# Fitting a nanobody to an SCP2 domain-containing protein

How do you cover a mostly helical surface where methionine, phenylalanine and branched aliphatic side chains sit beside a lysine and an aspartate? A binder has to bury the greasy groups while leaving the charges either solvated or paired. That was the problem posed by this site on an SCP2 domain-containing protein. All structures and binding effects here were computed, not measured.

Target sequence: MSAKELLGQIVGRANGNEAVKKDLTGFNKVFQFKVSDSSPFYVAIENGSVALKDGDAPSPSATITGTDAVLSDMFSGKLDPIKAFMAGQIKVSGDVFSTQKLTGVISKLRA

Starting nanobody: EVQLVESGGGLVQPGGSLRLSCAASDYTLSTYNMGWYRQAPGKGREFVAAILIDGSTLYADSVKGRFTISRDNSKNTVYLQMNSLRAEDTAVYYCAAIRLGYKITRYWGQGTQVTVSS

Structure prediction before any mutation:
Amino acid sequence: MSAKELLGQIVGRANGNEAVKKDLTGFNKVFQFKVSDSSPFYVAIENGSVALKDGDAPSPSATITGTDAVLSDMFSGKLDPIKAFMAGQIKVSGDVFSTQKLTGVISKLRA
Amino acid sequence: EVQLVESGGGLVQPGGSLRLSCAASDYTLSTYNMGWYRQAPGKGREFVAAILIDGSTLYADSVKGRFTISRDNSKNTVYLQMNSLRAEDTAVYYCAAIRLGYKITRYWGQGTQVTVSS
């Protein structure tokens, strides 16, 4: 399953979870994923709603770069994002602090 | 400002052991993810091992089972126990303190030479 497909499932769960939507109220951020071996996508969070979009966001809050395999392992919980960063498997730029909240939401909602 | 000082490098025979230390000038290393990296002549710096704030560890495949990273917060020091050393472990070893905040903060030590030779 691709990183985008996994994240799509998590996004669907976020929009169906009232506690998560409440937690995300006021957290208005855009997270760009640049996939070195696949097409880019981004997640937009606005007013408690989460959208997954193809391509490049016009003004992302943060950008995460990695291969599809590494991103898939991160979203599925097989790979800790901080460990991936320490080992050089991902690059992160922009609002790095905000990516930690996204990581927490993903962790809470993975199947 | 965090100042990192590596020590414990030296010349050792293949199969030998060394323990590297990385000490800081202040007592706040517990708030950093700590890593060891190494650089052989003419090569890029490569990841060796990390210990995260929560105590979890990560190792490069080339060192798994031979190297152990540990942290002693009371001494503000991180260690790399290197066993079963091989010629290919020859490099300058650097410790790094890394924090993920509004931006990535990364401090490097000056390095300590490890030479594995007969």
């Amino acid at each position: 399953m691709s990183a985008k497909e996994l994240l799509g499932q998590i996004v669907g769960r976020a929009n169906g979870n009232e506690a998560v939507k409440k937690d995300l109220t006021g957290f208005n951020k855009v997270f760009q994923f640049k996939v070195s071996d696949s097409s880019p996508f981004y997640v937009a969070i606005e007013n408690g709603s989460v959208a997954l979009k193809d391509g490049d966001a016009p003004s992302p809050s943060a950008t995460i770069t990695g291969t599809d395999a590494v991103l898939s392992d991160m979203f599925s919980g097989k790979l800790d994002p901080i460990k991936a960063f320490m080992a050089g498997q991902i690059k992160v730029s922009g609002d790095v602090f905000s990516t930690q909240k996204l990581t927490g939401v993903i962790s809470k909602l993975r199947a | 400002e965090v100042q990192l000082v590596e020590s414990g490098g030296g010349l050792v025979q293949p199969g030998g052991s060394l323990r590297l230390s990385c000490a800081a000038s202040d007592y706040t290393l517990s708030t950093y993810n700590m890593g060891w990296y190494r650089q052989a002549p003419g090569k890029g710096r490569e990841f060796v091992a990390a210990i995260l704030i929560d105590g979890s560890t990560l190792y490069a495949d080339s060192v798994k089972g031979r190297f152990t990273i540990s942290r002693d917060n009371s001494k503000n020091t991180v260690y790399l126990q290197m066993n079963s050393l091989r010629a290919e472990d020859t490099a300058v070893y650097y410790c790094a303190a890394i924090r993920l905040g509004y931006k990535i903060t990364r401090y490097w030590g000056q390095g300590t030479q490890v030479t594995v030779s007969s």

Numbering is sequential along each chain, not by an antibody scheme. Every mutation was in the nanobody, and each round was compared with the parent sequence, the best design up to that point.

## Round 1: Leu58Val

Leu58 in CDR2 rested against target Lys83. The predicted binding verdict on Leu58Val: improved. Valine kept that contact, so the shorter, branched side chain may simply have fitted more comfortably beside the lysine. Val58 entered the parent sequence.

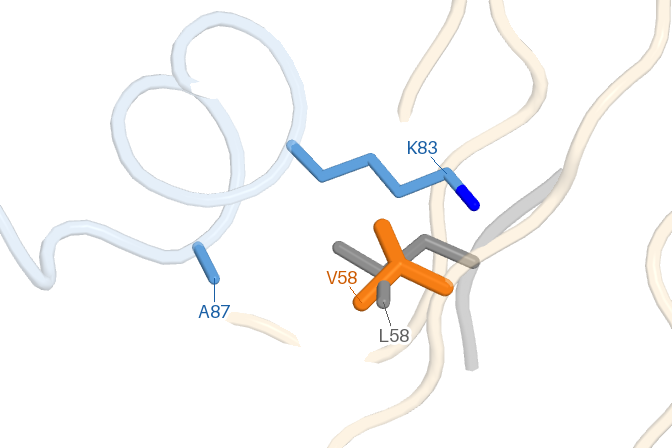
Leu58Val with target Lys83 and Ala87, showing the old side chain in gray, the new one in orange and target residues in blue. The close-ups each come from a single predicted structure, whose polar contacts are dashed; a bond that most other predictions lack is treated as absent in the text.

## Round 2: Leu100Asn

Leu100 in CDR3 lay against target Phe85 and Val96 and made a backbone hydrogen bond to Gln100. Checked in silico, Leu100Asn looked like a major downgrade. The nanobody could no longer be placed reliably, probably because a polar amide suited this hydrophobic patch poorly.

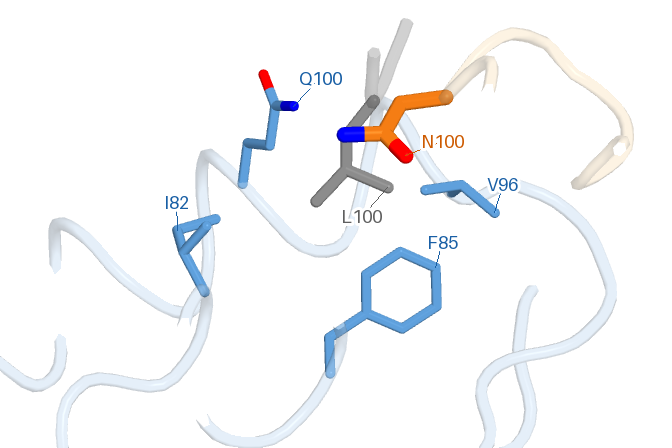
Leu100Asn with target Ile82, Phe85, Val96 and Gln100.

## Round 3: Leu52Gln/Ser56Trp/Tyr102Phe

In CDR2, Leu52 contacted target Ile82 and Lys83, and Ser56 grazed Lys83. In CDR3, Tyr102 leaned on target Phe97. Following these mutations, the nanobody was predicted to bind far more weakly. No dependable complex emerged. Added polarity at 52 or bulk at 56 could have been responsible, but neither was isolated.

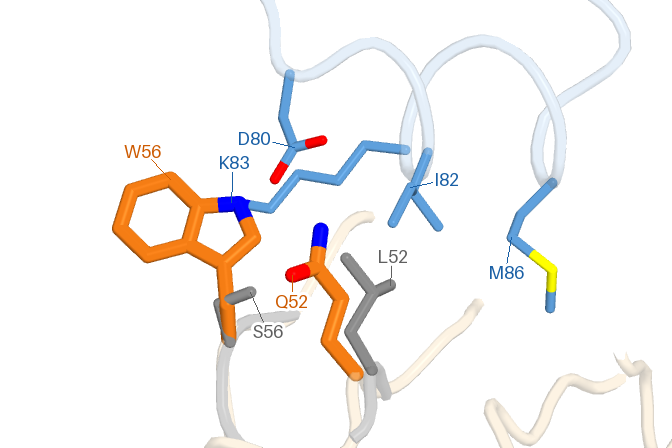
Leu52Gln/Ser56Trp overlaid on the parent complex, with target Asp80, Ile82, Lys83 and Met86.

## Round 4: Thr57Leu/Tyr102Val/Ile104Leu

Thr57 in CDR2 made a backbone hydrogen bond to target Lys83. In CDR3, Tyr102 met target Phe97, and Ile104 met Phe85 and Val96. In summary, predicted binding went sharply downward.

Leu57 and Val102 only brushed their partners, and Leu104 kept Phe85 but lost Val96. The backbone hydrogen bond between binder Gly101 and target Phe97 also disappeared, suggesting that the combination had unseated CDR3.

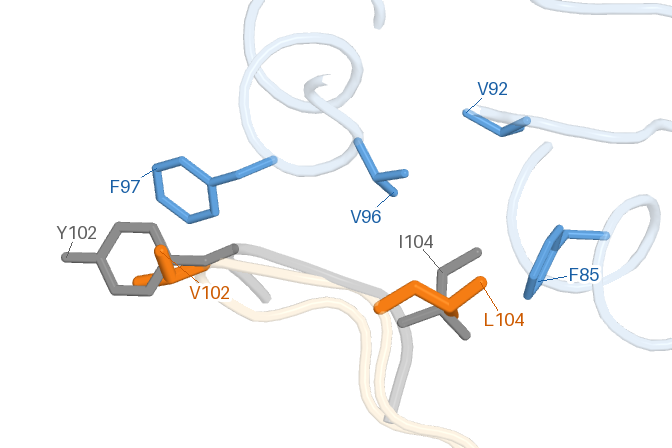
Tyr102Val/Ile104Leu with target Phe85, Val92, Val96 and Phe97.

## Round 5: Ser56Asn/Thr57Ile/Leu100Tyr

Ser56 and Thr57 sat by target Lys83, while Leu100 covered target Phe85 and Val96. Per the model, this trio probably lowered affinity a great deal. The binding geometry became uncertain. Burying a tyrosine hydroxyl may have been costly, although the CDR2 mutations could equally have contributed.

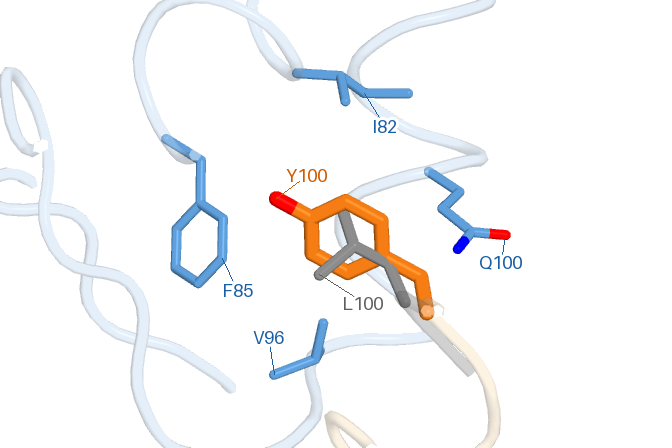
Leu100Tyr with target Ile82, Phe85, Val96 and Gln100.

## Round 6: Asn33Gly

Asn33 in CDR1 pressed against target Met86. Following Asn33Gly, computed binding was greatly reduced, and no convincing arrangement remained. Glycine has no side chain and loosens the backbone, so it plausibly removed part of the wall around the methionine.

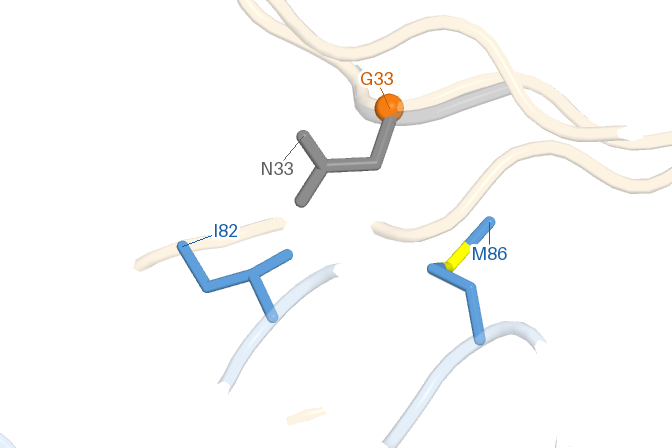
Asn33Gly overlaid on the parent complex, with target Ile82 and Met86.

## Round 7: Leu100Phe

Leu100 touched target Phe85 and Val96, with its backbone bond to Gln100. The predicted verdict on Leu100Phe: about steady. Phenylalanine contacted Ile82 and Phe85, giving up Val96 and the hydrogen bond. A nonpolar ring apparently made a roughly even trade, and the parent sequence kept leucine.

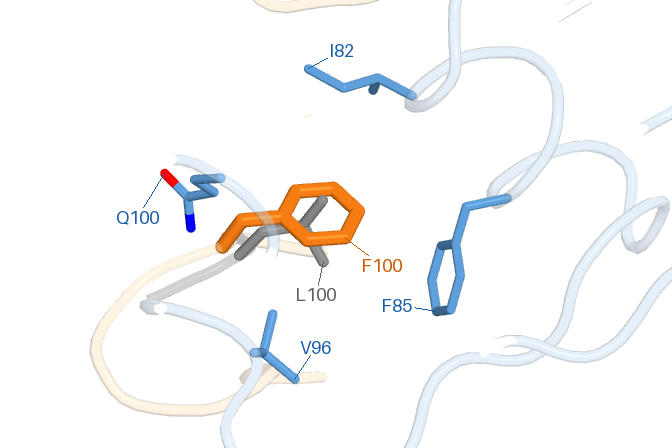
Leu100Phe with target Ile82, Phe85, Val96 and Gln100.

## Round 8: Ser56Glu/Val58Tyr/Tyr102Met

Ser56 skimmed target Lys83, Val58 rested on it, and Tyr102 lay against target Phe97. Checked in silico, the combination looked like a downgrade.

Glu56 formed a salt bridge with Lys83 but also approached the negative target Asp80. Tyr58 contacted target Lys83 and Ala87 and hydrogen-bonded to Gln89, while binder Ile98 gained target Phe85. Met102 only grazed target Val96 and Phe97. Charge repulsion and lost aromatic packing may have outweighed the gains.

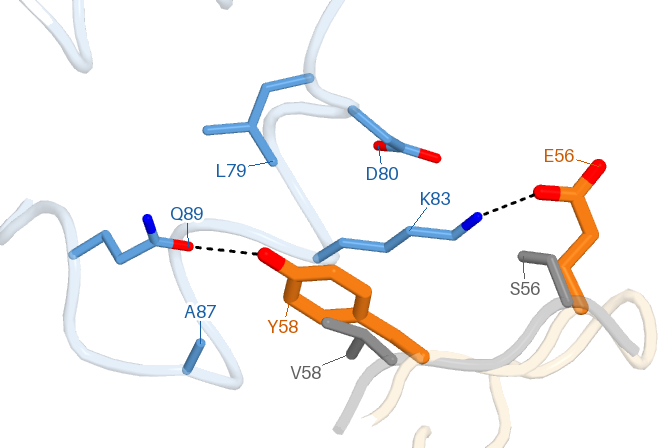
Ser56Glu/Val58Tyr with target Leu79, Asp80, Lys83, Ala87 and Gln89.

## Round 9: Ser56Thr

Ser56 made only glancing contact with target Lys83. Following Ser56Thr, the nanobody was expected to bind much more weakly. Threonine touched Lys83 just as lightly, so the contacts did not explain the cost of one extra methyl group.

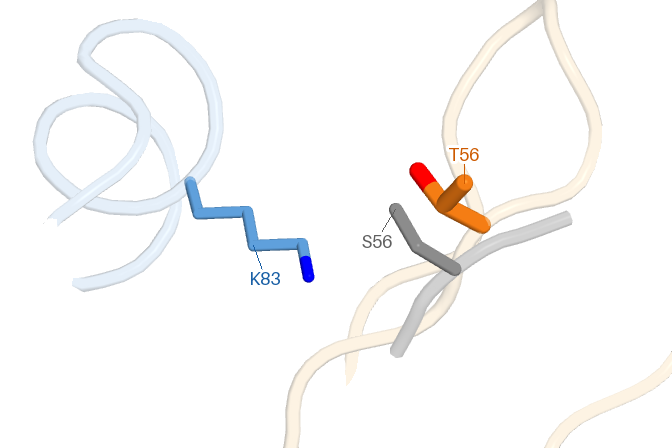
Ser56Thr with target Lys83.

## Round 10: Ile98Trp

Ile98 in CDR3 sat against target Met86. The direction of predicted binding with Ile98Trp was steeply downward. No trustworthy placement was found, and the large indole probably competed for the space that the methionine occupied.

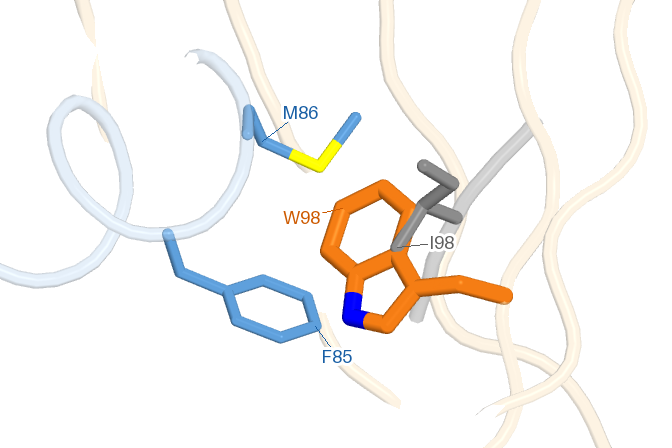
Ile98Trp with target Phe85 and Met86.

## Round 11: Ala50Trp/Leu52Tyr/Ile104Leu

Ala50 in CDR2 touched target Met86, Leu52 met target Ile82 and Lys83, and Ile104 met target Phe85 and Val96. Per the model, these mutations probably cut affinity severely. The complex lost its defined arrangement. Crowding by two new aromatic rings seemed a likely cause, though individual effects could not be separated.

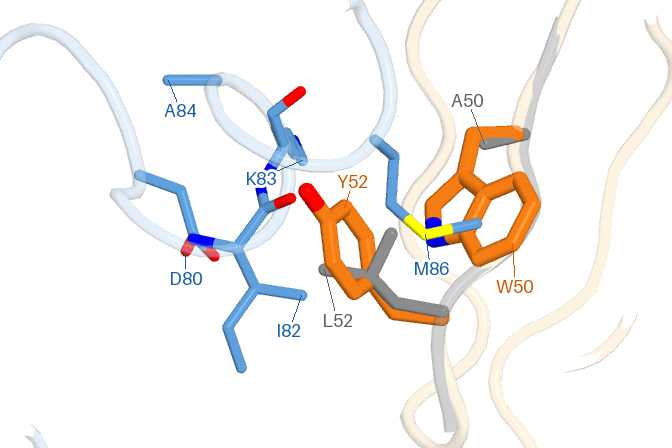
Ala50Trp/Leu52Tyr overlaid on the parent complex, with target Asp80, Ile82, Lys83, Ala84 and Met86.

## Round 12: Leu52Ile/Val58Thr/Tyr102Arg

Leu52 lay across target Ile82 and Lys83, Val58 adjoined Lys83, and Tyr102 contacted target Phe97. Following these mutations, predicted binding was enhanced.

Ile52 and Thr58 preserved their predecessors' contacts, Arg102 lightly touched target Val96 and Phe97, and the unchanged binder Ser56 gained a hydrogen bond to Lys83. Small changes of shape may have settled CDR2 around the lysine, but no single mutation could be credited. All three entered the parent sequence.

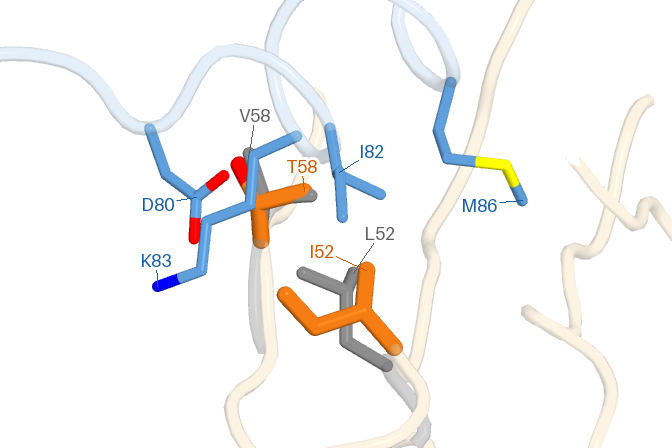
Leu52Ile/Val58Thr with target Asp80, Ile82, Lys83 and Met86.

## Round 13: Asn33Arg/Ile52Leu/Leu100Val

Asn33 bordered target Met86, Ile52 contacted target Ile82 and Lys83, and Leu100 covered target Phe85 and Val96. In short, modelled binding moved far downward.

Arg33 reached Ile82 as well as Met86, and Leu52 kept both partners, but Val100 only skimmed target Val96 and Gln100. The hydrogen bonds from binder Ser56 and Gly101 were lost. Valine's shorter reach and those lost bonds may have outweighed the relief of a like-charge approach between binder Asp54 and target Asp80.

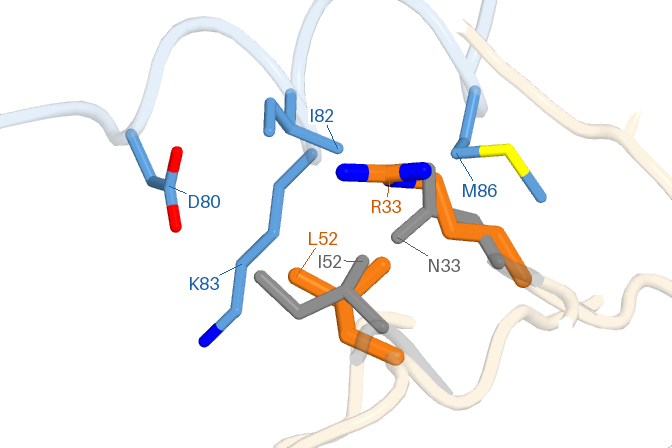
Asn33Arg/Ile52Leu with target Asp80, Ile82, Lys83 and Met86.

## Round 14: Ile52Tyr

Ile52 rested on target Ile82 and Lys83. The computed verdict on Ile52Tyr: much worsened. Tyrosine kept both contacts and added target Met86, but binder Ala50 lost that methionine and Gly101 lost its bond to target Phe97. The ring probably shifted the whole fit. Binder Asp54 again moved clear of target Asp80, evidently without compensating.

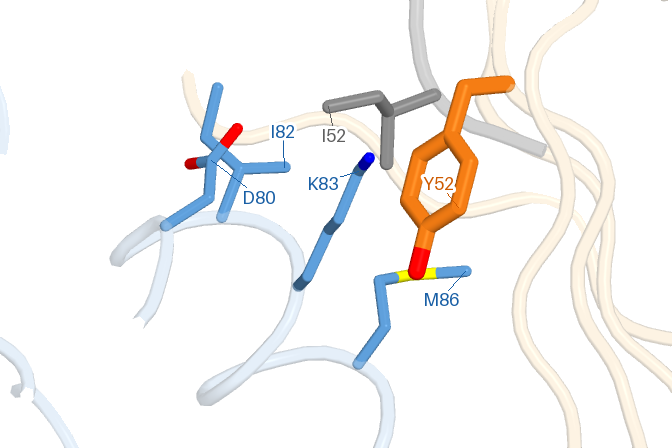
Ile52Tyr with target Asp80, Ile82, Lys83 and Met86.

## Round 15: Thr58Arg

Thr58 sat against target Lys83. Checked in silico, Thr58Arg looked like a downgrade. Arginine retained Lys83 and hydrogen-bonded to target Gln89. However, binder Leu100 exchanged target Val96 for Ile82, and the Gly101 backbone bond vanished. A long side chain here may have tilted the nanobody at CDR3's expense.

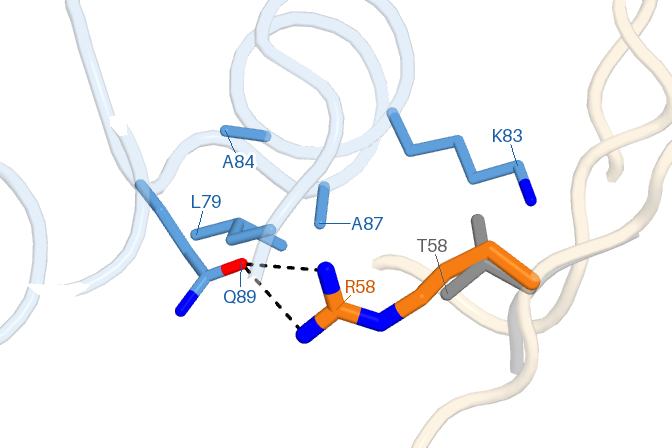
Thr58Arg with target Leu79, Lys83, Ala84, Ala87 and Gln89.

## Round 16: Ser56Pro/Leu100Tyr/Ile104Thr

Ser56 hydrogen-bonded to target Lys83, while Leu100 and Ile104 shared target Phe85 and Val96. Following these mutations, the nanobody was predicted to bind far more weakly. It had no reliable position on the target. Proline removed the serine hydroxyl and both CDR3 mutations added polarity at a greasy patch, any of which could have hurt.

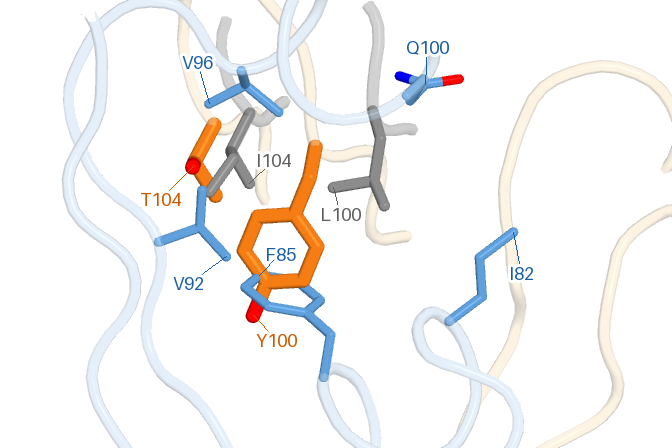
Leu100Tyr/Ile104Thr overlaid on the parent complex, with target Ile82, Phe85, Val92, Val96 and Gln100.

## The resulting design: Leu52Ile/Leu58Thr/Tyr102Arg

The best design came from round 12, with position 58 having passed through valine. It was predicted to bind far better than the starting nanobody, with a confidently modelled interface.

Final sequence: EVQLVESGGGLVQPGGSLRLSCAASDYTLSTYNMGWYRQAPGKGREFVAAIIIDGSTTYADSVKGRFTISRDNSKNTVYLQMNSLRAEDTAVYYCAAIRLGRKITRYWGQGTQVTVSS

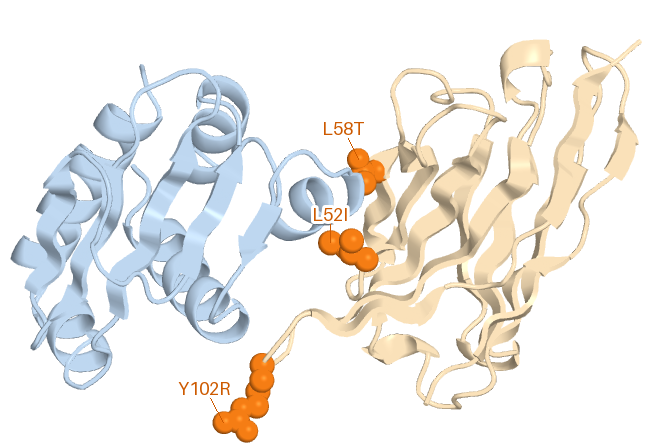
The final complex, with the target in pale blue, the nanobody in pale orange and side chains that differ from the start as orange spheres.

## What this target wanted from a binder

The predictions favored a snug enclosure for target Met86, built from binder Asn33, Phe47, Ala50 and Ile98, with Tyr37 hydrogen-bonding to the methionine's backbone. Both stripping a side chain at 33 and inserting tryptophan at 98 were strongly disfavored.

Over target Phe85 and Val96, they favored nonpolar side chains with enough reach: leucine or phenylalanine at 100, alongside the retained Ile104. Every variant seen to lose the backbone bond between binder Gly101 and target Phe97 fared worse.

Around target Ile82 and Lys83, they favored a compact CDR2, with an aliphatic residue at 52, serine at 56 and a small branched residue at 58. Arginine was accommodated at 102, although it was never tested alone.

The things to avoid, by these predictions, were aromatic bulk near target Met86, polar side chains at binder position 100 and long ones at 58. An added salt bridge or hydrogen bond did not make up for weakened contacts elsewhere.